Scientist: The target is an RCK C-terminal domain-containing protein from Actinomycetota, with this sequence: MADDGDDAHRELRRVVDRLRSMPLTRLGLHAVAARVLAQDLADRGADLAGHQRYVVPDVGDAAVGDQVAVTGRDLLVLTGPGDTQWLAGRLRDFRLDL

The starting minibinder is: MEDMSEEELEKFLEYLPKFQARFLVLAYKSAIRYARREFGFSDEEIEEFKKEQKKVVKEAFKKFLKKIKEESGIDLEEESIKELEKLLEE

In silico complex, binder last:
Amino acid sequence: MADDGDDAHRELRRVVDRLRSMPLTRLGLHAVAARVLAQDLADRGADLAGHQRYVVPDVGDAAVGDQVAVTGRDLLVLTGPGDTQWLAGRLRDFRLDL
Amino acid sequence: MEDMSEEELEKFLEYLPKFQARFLVLAYKSAIRYARREFGFSDEEIEEFKKEQKKVVKEAFKKFLKKIKEESGIDLEEESIKELEKLLEE
């Protein structure tokens, strides 16, 4: 199965593209959940990297897709190809609720 | 931080403002994207909006750096503001 890392990358791209493409009023309906997602990704990345956790700042609804993109890409680098199933599942669950 | 050496702690505190600056720059870029796409800002309107949003981002970052100074005693403001300004011009 050549899909595990590809699945997480694909789900991240799908979530980010959806959040970046939404009209701002619709994005506002999902912004809290998107910030929770970004924080979850940042927390797992910090734990894997051995750093203290940081609060992902609330900088307005418009940025939530980019915040998910940055935290997710950082996490993908840290996990490597062998352990992305949690990330792919977390992203898919979020995407299916959009 | 009981297992972290003084050198590791110092490197961590050098990284912290860079993480926050990244997110503030993303907020800036996202606001510009929505101004064009949803509100149809002209090029002139975009340039004026950029000036205002840079001020907002700088003020938010200064508040963050003040908290770091209050909690750690370490003043990172001069270097961090220069880095933020560089990122905003990219």

All structures and binding changes here are computed predictions, not observations.

Would Q20R with A27K strengthen the binder's grip on the target?

Colleague: Yes, the predicted grip is much stronger, and this becomes the current lead. Binder position 20 still rests against target P57, and position 27 against target V59. The longer side chains may cover those nonpolar residues better while bringing positive charge toward an acidic surface. Contacts also shift elsewhere along the helix, and neither change can take sole credit.

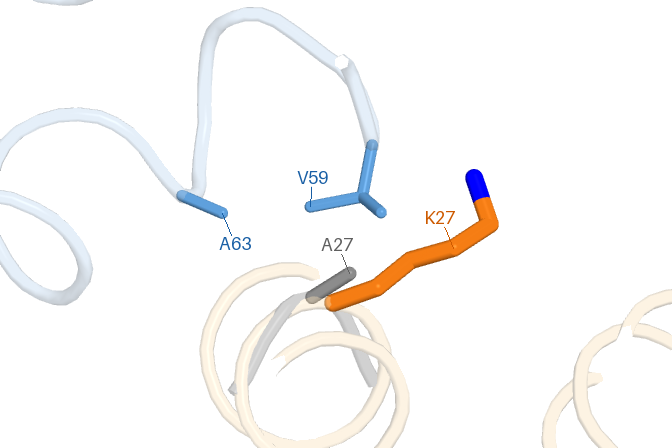
A27K beside target V59 and A63, with the old side chain gray, the new one orange and target residues blue. Only one of the repeated predictions is pictured each time, with dashes for its possible hydrogen bonds; the description keeps to bonds found in a majority of the models.

Scientist: How does L26G with Y34R compare with the current lead?

Colleague: It is predicted to underperform by a wide margin, with no reliable bound arrangement. In the lead, binder L26 lies against target D66, Q67 and V70, while binder Y34 touches target P23, L24 and A62 and hydrogen-bonds to the M22 backbone. Glycine may loosen the helix, and arginine may substitute poorly for the ring.

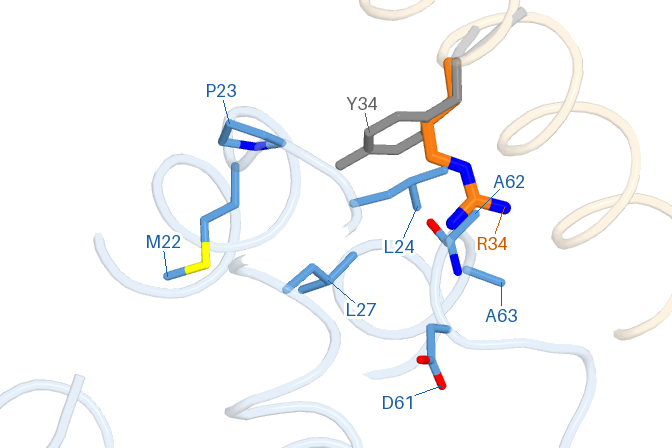
Y34R laid onto the earlier pose, near target M22, P23, L24 and A62.

Scientist: Which way does affinity move with F23Y and R33H?

Colleague: Sharply downward in the prediction, which cannot place the variant confidently. Binder F23 normally nestles against target V56, P57 and Q67, where an added hydroxyl may be hard to accommodate. Binder R33 forms a salt bridge with target D66 that a shorter, mostly neutral histidine is unlikely to keep. Either change could be responsible.

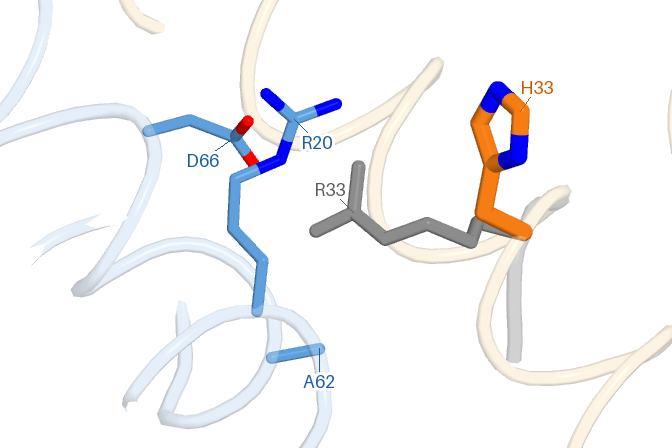
R33H laid onto the earlier pose, with target R20, A62 and D66.

Scientist: Is binding lower or higher after F19Y and L24K?

Colleague: Predicted binding is much lower. Binder F19 touches target Y54 and V56, but tyrosine keeps only Y54, perhaps because its hydroxyl suits the nonpolar spot poorly. Binder L24 only grazes target V59, and lysine there makes no lasting contact, though it could affect the binder's own fold.

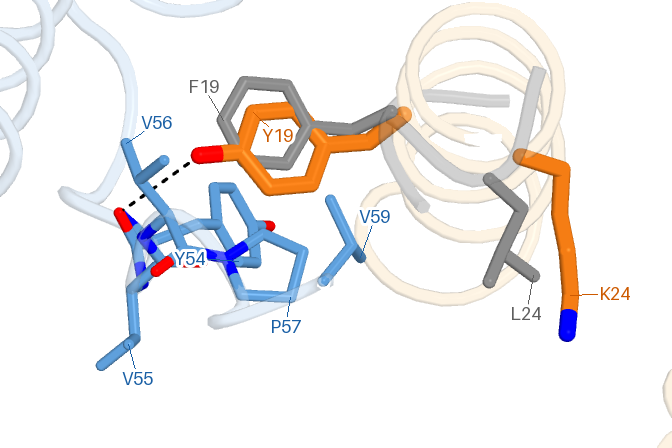
F19Y and L24K with target Y54, V56 and V59.

Scientist: Would R33W make the binder better?

Colleague: Probably not; it looks far worse in the prediction, and no dependable pose emerges. Although binder R33 sits near the like charge of target R20, it pairs with target D66 and hydrogen-bonds to the A62 backbone. Tryptophan is bulky and uncharged, so this single change suggests that arginine's polar contacts are worth the nearby repulsion.

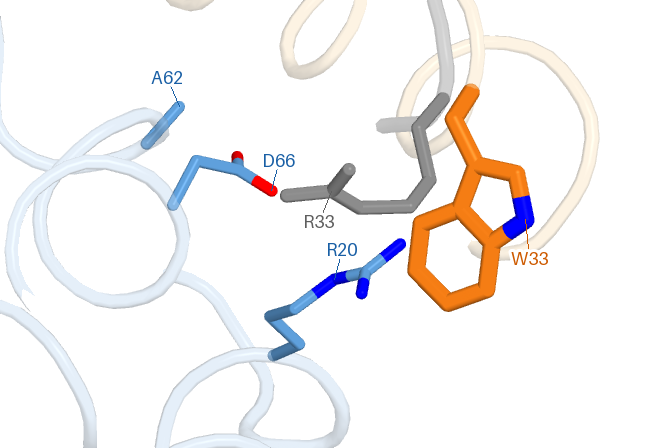
R33W superimposed on the earlier pose, beside target R20, A62 and D66.

Scientist: Would R20Q with K27D tighten the grip?

Colleague: No, the modelled grip weakens greatly, and the binder's placement becomes uncertain. In the lead, binder R20 meets target P57 and binder K27 meets target V59. Glutamine restores the starting residue, while aspartate would put a short, negative side chain beside a nonpolar valine. Both remove positive charge, and their effects cannot be separated.

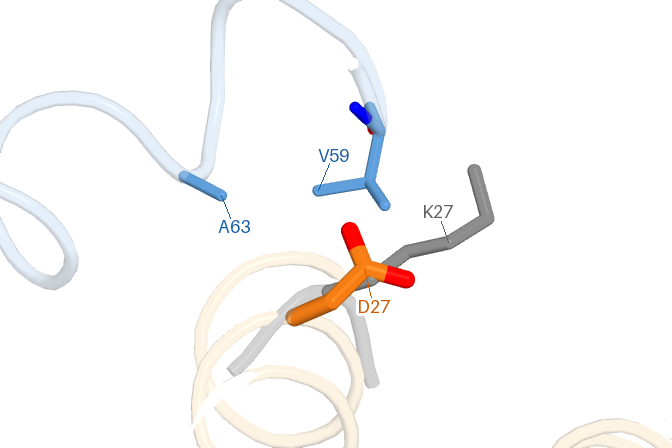
K27D with target V59 and A63.

Scientist: How does R37N measure up against the current lead?

Colleague: It is expected to fall far short, with no trustworthy pose. Binder R37 leans on target S21 and donates a hydrogen bond to the backbone of target R20. Asparagine can donate hydrogen bonds too, but it is likely too short to span that gap.

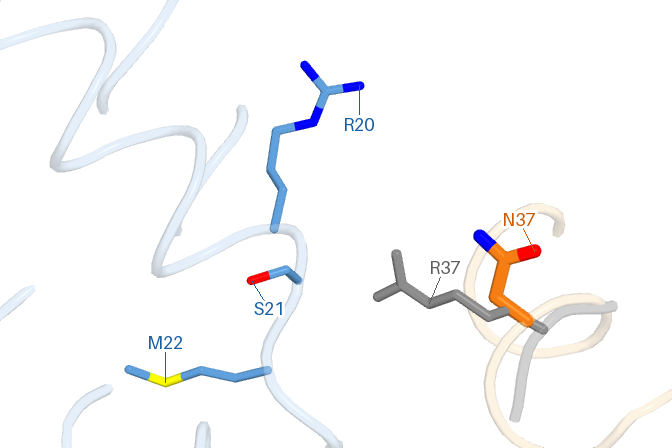
R37N laid onto the earlier pose, near target R20, S21 and M22.

Scientist: Where does affinity go with F12V and Y15V?

Colleague: Steeply downward, as computed. Both binder rings lie against target Y54, and binder Y15 also meets target H51. As valines, position 12 just brushes target Q52 and position 15 keeps only H51. Losing their reach to Y54 may explain it, along with valine's poorer fit in helices.

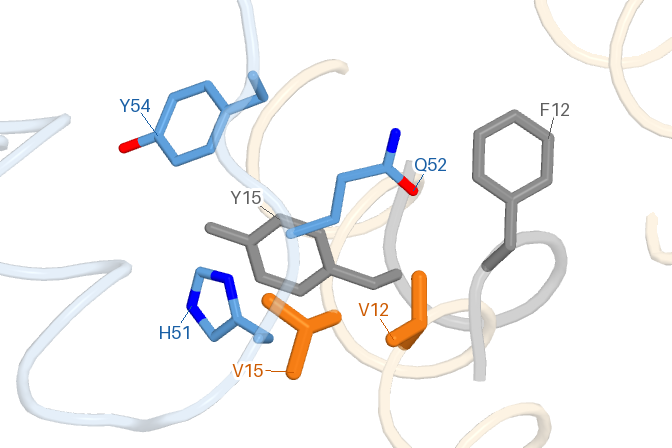
Y15V and F12V beside target H51, Q52 and Y54.

Scientist: Does F23L leave binding lower or higher?

Colleague: Far lower in the prediction, which finds no convincing way to seat the binder. Binder F23 lies in the middle of the interface, against target V56, P57 and Q67. Leucine is also nonpolar, but it is smaller and lacks a flat face. Since this change comes alone, it suggests that the site needs the ring's size and shape as well as its hydrophobicity.

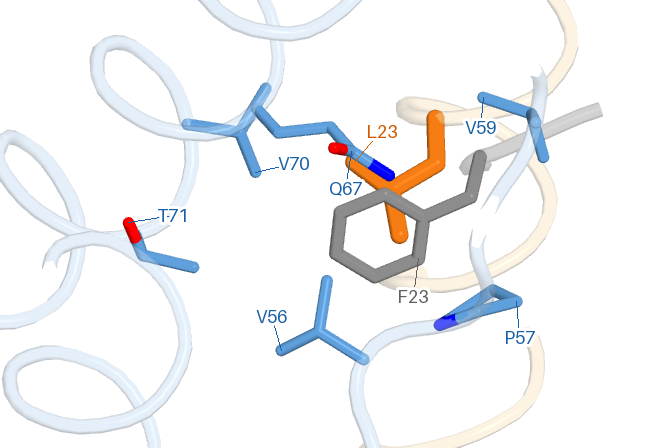
F23L among target V56, P57, Q67, V70 and T71.

Scientist: Would L26A improve the binder?

Colleague: Probably, yes; predicted binding improves, so this step gives a new lead. Leucine touches target D66, Q67 and V70, whereas alanine keeps only D66, but binder R22 and F23 now reach V70. A small, helix-favoring residue may let its neighbors settle closer. The earlier glycine lacks that helix preference and comes paired with another change.

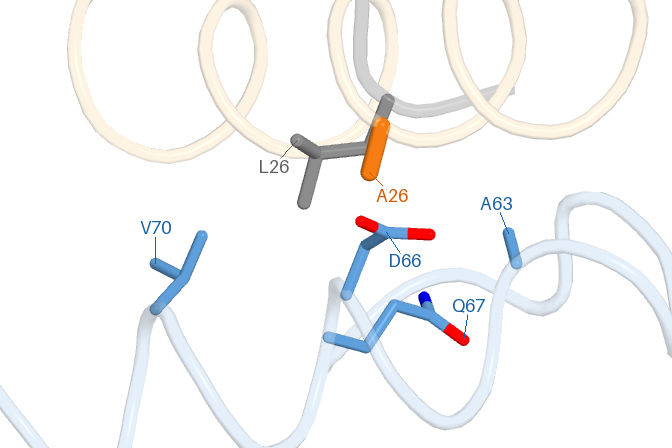
L26A beside target A63, D66, Q67 and V70.

Scientist: Would F12E with K29H give a firmer hold on the target?

Colleague: Yes, the modelled hold is firmer, and both changes join the current lead. Binder F12 simply rests on target Y54. Glutamate hydrogen-bonds to target H51, Y54 and the backbone of Q52, and neighboring binder K11 gains contact with H51 and a hydrogen bond to the target G50 backbone. Binder position 29 goes from no lasting contact to grazing target D66. The new polar network on the target's loop is the likelier cause, though the pair does not isolate it.

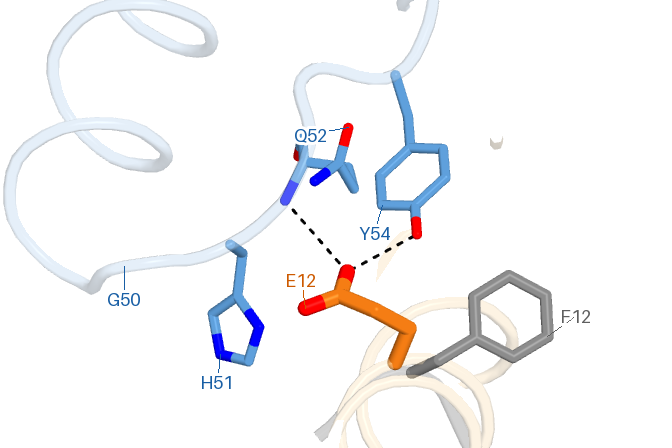
F12E with target G50, H51, Q52 and Y54.

Scientist: How does R22K with S30A fare against the current lead?

Colleague: It is predicted to match it, so the lead stays. Lysine at binder position 22 keeps arginine's salt bridge to target D74 and its contact with V70. Alanine at position 30 sits against target A62 and A63 just as serine does. Both replacements seem to preserve what matters locally, a positive charge at one site and small size at the other.

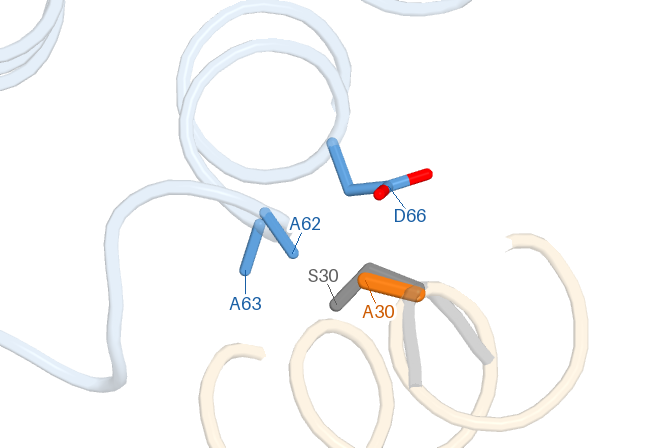
S30A beside target A62, A63 and D66.

Scientist: In which direction do R20W and A26E take affinity?

Colleague: A long way down, by the prediction. Tryptophan at binder position 20 still touches target P57, but gives up the positive charge. Glutamate at position 26 reaches target V70, while binder R22 loses that contact, and it puts a negative charge next to target D66, where alanine is neutral. Repulsion between the two acids is a plausible cause, though tryptophan may contribute.

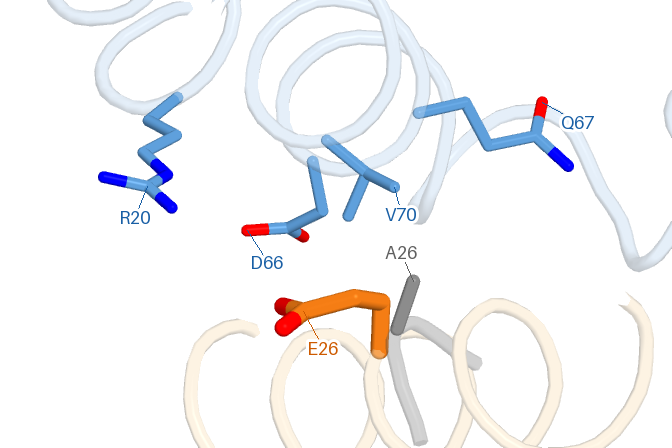
A26E near target R20, D66, Q67 and V70.

Scientist: Is binding lower or higher with R22K alone?

Colleague: Neither; computed binding is essentially the same, and the lead keeps arginine. Either binder side chain lies along target V70 and pairs with target D74. This site appears to accept a long, positive residue without needing arginine's particular tip.

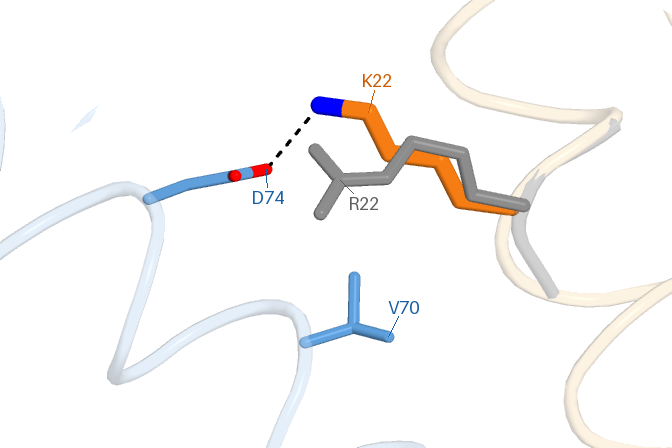
R22K with target V70 and D74.

Scientist: Would Y15W together with R22K make a better binder?

Colleague: Probably not; predicted binding looks unchanged, and neither change is kept. Tryptophan at binder position 15 covers target H51 and Y54, as tyrosine does, and lysine again holds on to target V70 and D74. The larger ring finds no new partner, which may be why it adds nothing.

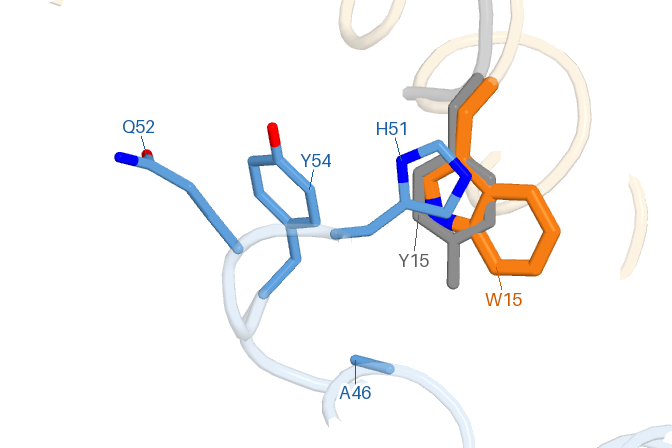
Y15W beside target A46, H51, Q52 and Y54.

Scientist: Would E12D with F19Y strengthen the grip?

Colleague: No, the predicted grip is far weaker. Aspartate at binder position 12 keeps the charge but is one carbon shorter; it loses the hydrogen bonds to target H51, Y54 and the Q52 backbone, and only skims Q52. Binder position 19 keeps target Y54 but trades A42 for H51. The lost bonds suggest that reach matters, yet both steps containing F19Y fare badly, so the hydroxyl may share the blame.

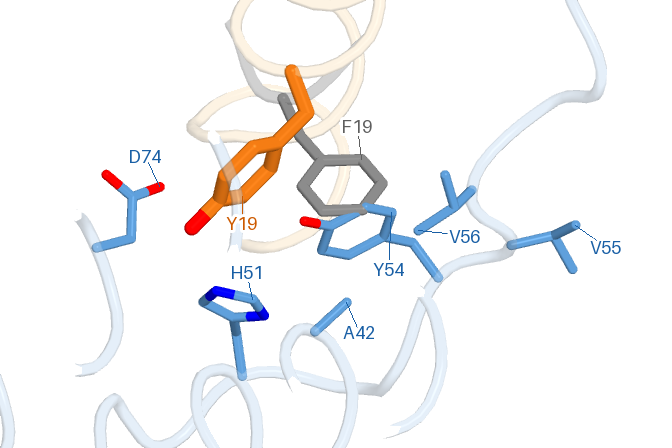
F19Y among target A42, H51, Y54 and V56.

Scientist: How does R22V with A26R compare with the current lead?

Colleague: It is expected to do much worse, and the binder adopts a different pose. Valine at binder position 22 loses target V70 and the salt bridge to D74, touching D66 instead. Position 26 leaves target D66 for A62 and A63, with arginine hydrogen-bonding to the V59 backbone. Removing a charge pair while adding bulk at a close-fitting spot may push the helix out of place.

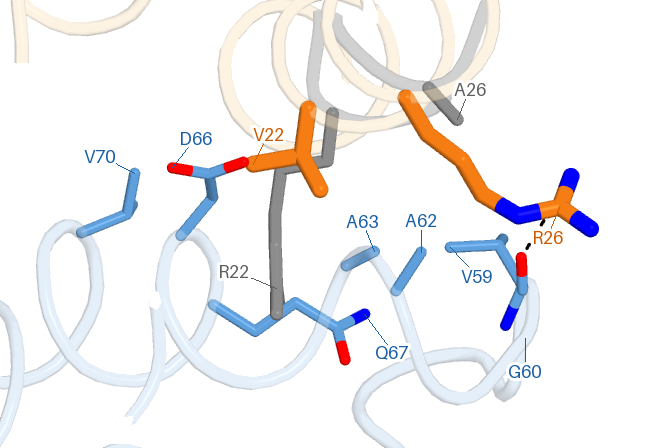
A26R and R22V with the old binder laid onto the new pose, near target V59, A62, A63, D66 and V70.

Scientist: Which way does affinity shift with F19H and R37E?

Colleague: Strongly downward in the prediction, with the bound arrangement left in doubt. Binder F19 lies against target A42 and Y54, and histidine offers a smaller, more polar ring. Binder R37 touches target S21 and hydrogen-bonds to the backbone of target R20 and M22. Glutamate cannot donate those bonds, which fits the result for R37N, although either change could hurt here.

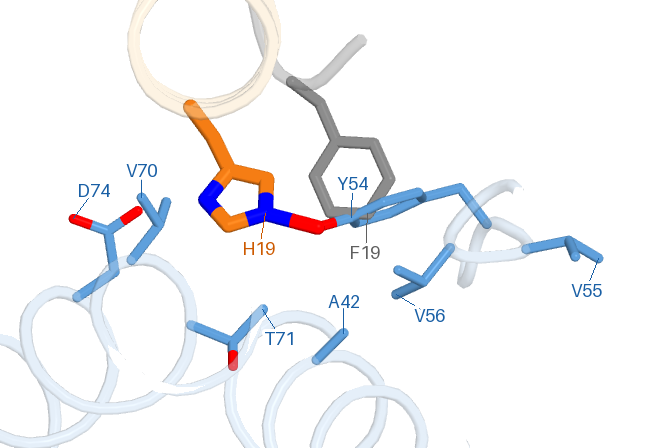
F19H with target A42, Y54, V55 and V56.

Scientist: Is binding lower or higher after Y15W by itself?

Colleague: Neither; modelled binding stays about level, and tyrosine remains in the lead. Both binder rings meet target H51 and Y54. With the change isolated, it seems that either aromatic face serves and that tyrosine's hydroxyl is dispensable.

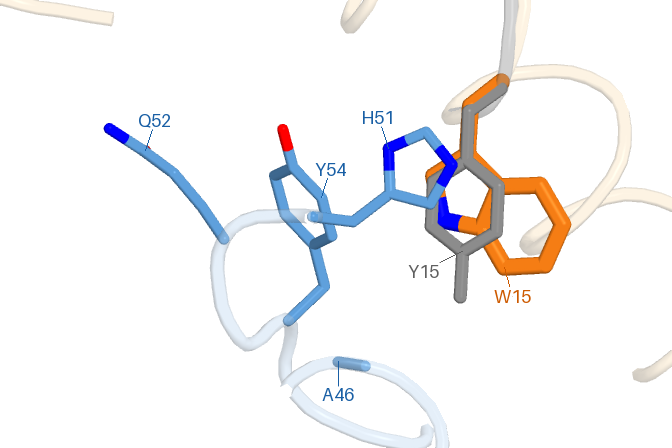
Y15W near target A46, H51, Q52 and Y54.

Scientist: Which design comes out best overall?

Colleague: The current lead, carrying Q20R, A27K, L26A, F12E and K29H. It is predicted to bind far better than the starting design, with a confidently modelled interface. Its sequence is: MEDMSEEELEKELEYLPKFRARFLVAKYHSAIRYARREFGFSDEEIEEFKKEQKKVVKEAFKKFLKKIKEESGIDLEEESIKELEKLLEE

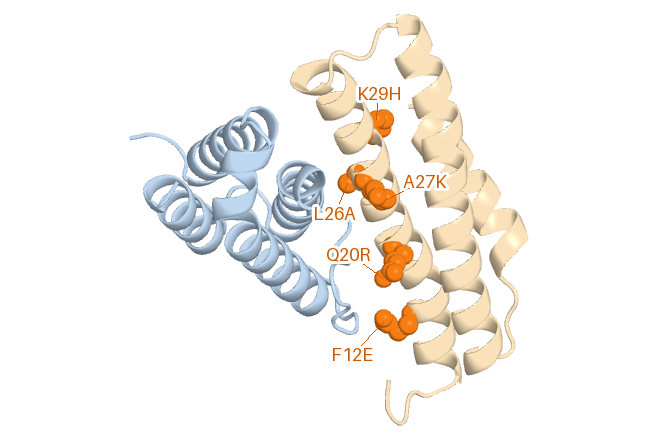
The whole final complex, with the target pale blue, the binder pale orange and side chains that differ from the start as orange spheres.

Scientist: So what does this target want from a binder?

Colleague: The predictions favor one long helix with nonpolar rings in the middle and polar anchors on either side. At the center, they prefer phenylalanine at binder position 23, against target V56, P57 and V70, and probably at 19, against target A42 and Y54. The target's loop around H51 and Y54 suits glutamate at binder position 12 and either tyrosine or tryptophan at 15.

Long, positive side chains are favored at several places: arginine or lysine at binder position 22 for target D74, arginine at 33 for target D66, and arginine at 37 for the backbone of target R20 and M22. Binder R20 and K27 help as a pair over target P57 and V59. Where the helix runs close to the target, small residues fit, with alanine at binder position 26 and serine or alanine at 30. Binder Y34 supplies both packing and a hydrogen bond, though its contribution is never isolated.

The clearest things to avoid are leucine at binder position 23, tryptophan at 33 and asparagine at 37, each predicted to be very costly alone. With less certainty, since they come from paired changes, the predictions also discourage acids at 26, 27 or 37, glycine or arginine at 26, more polar rings at 19 or 23, and short side chains at 12, 15 or 22.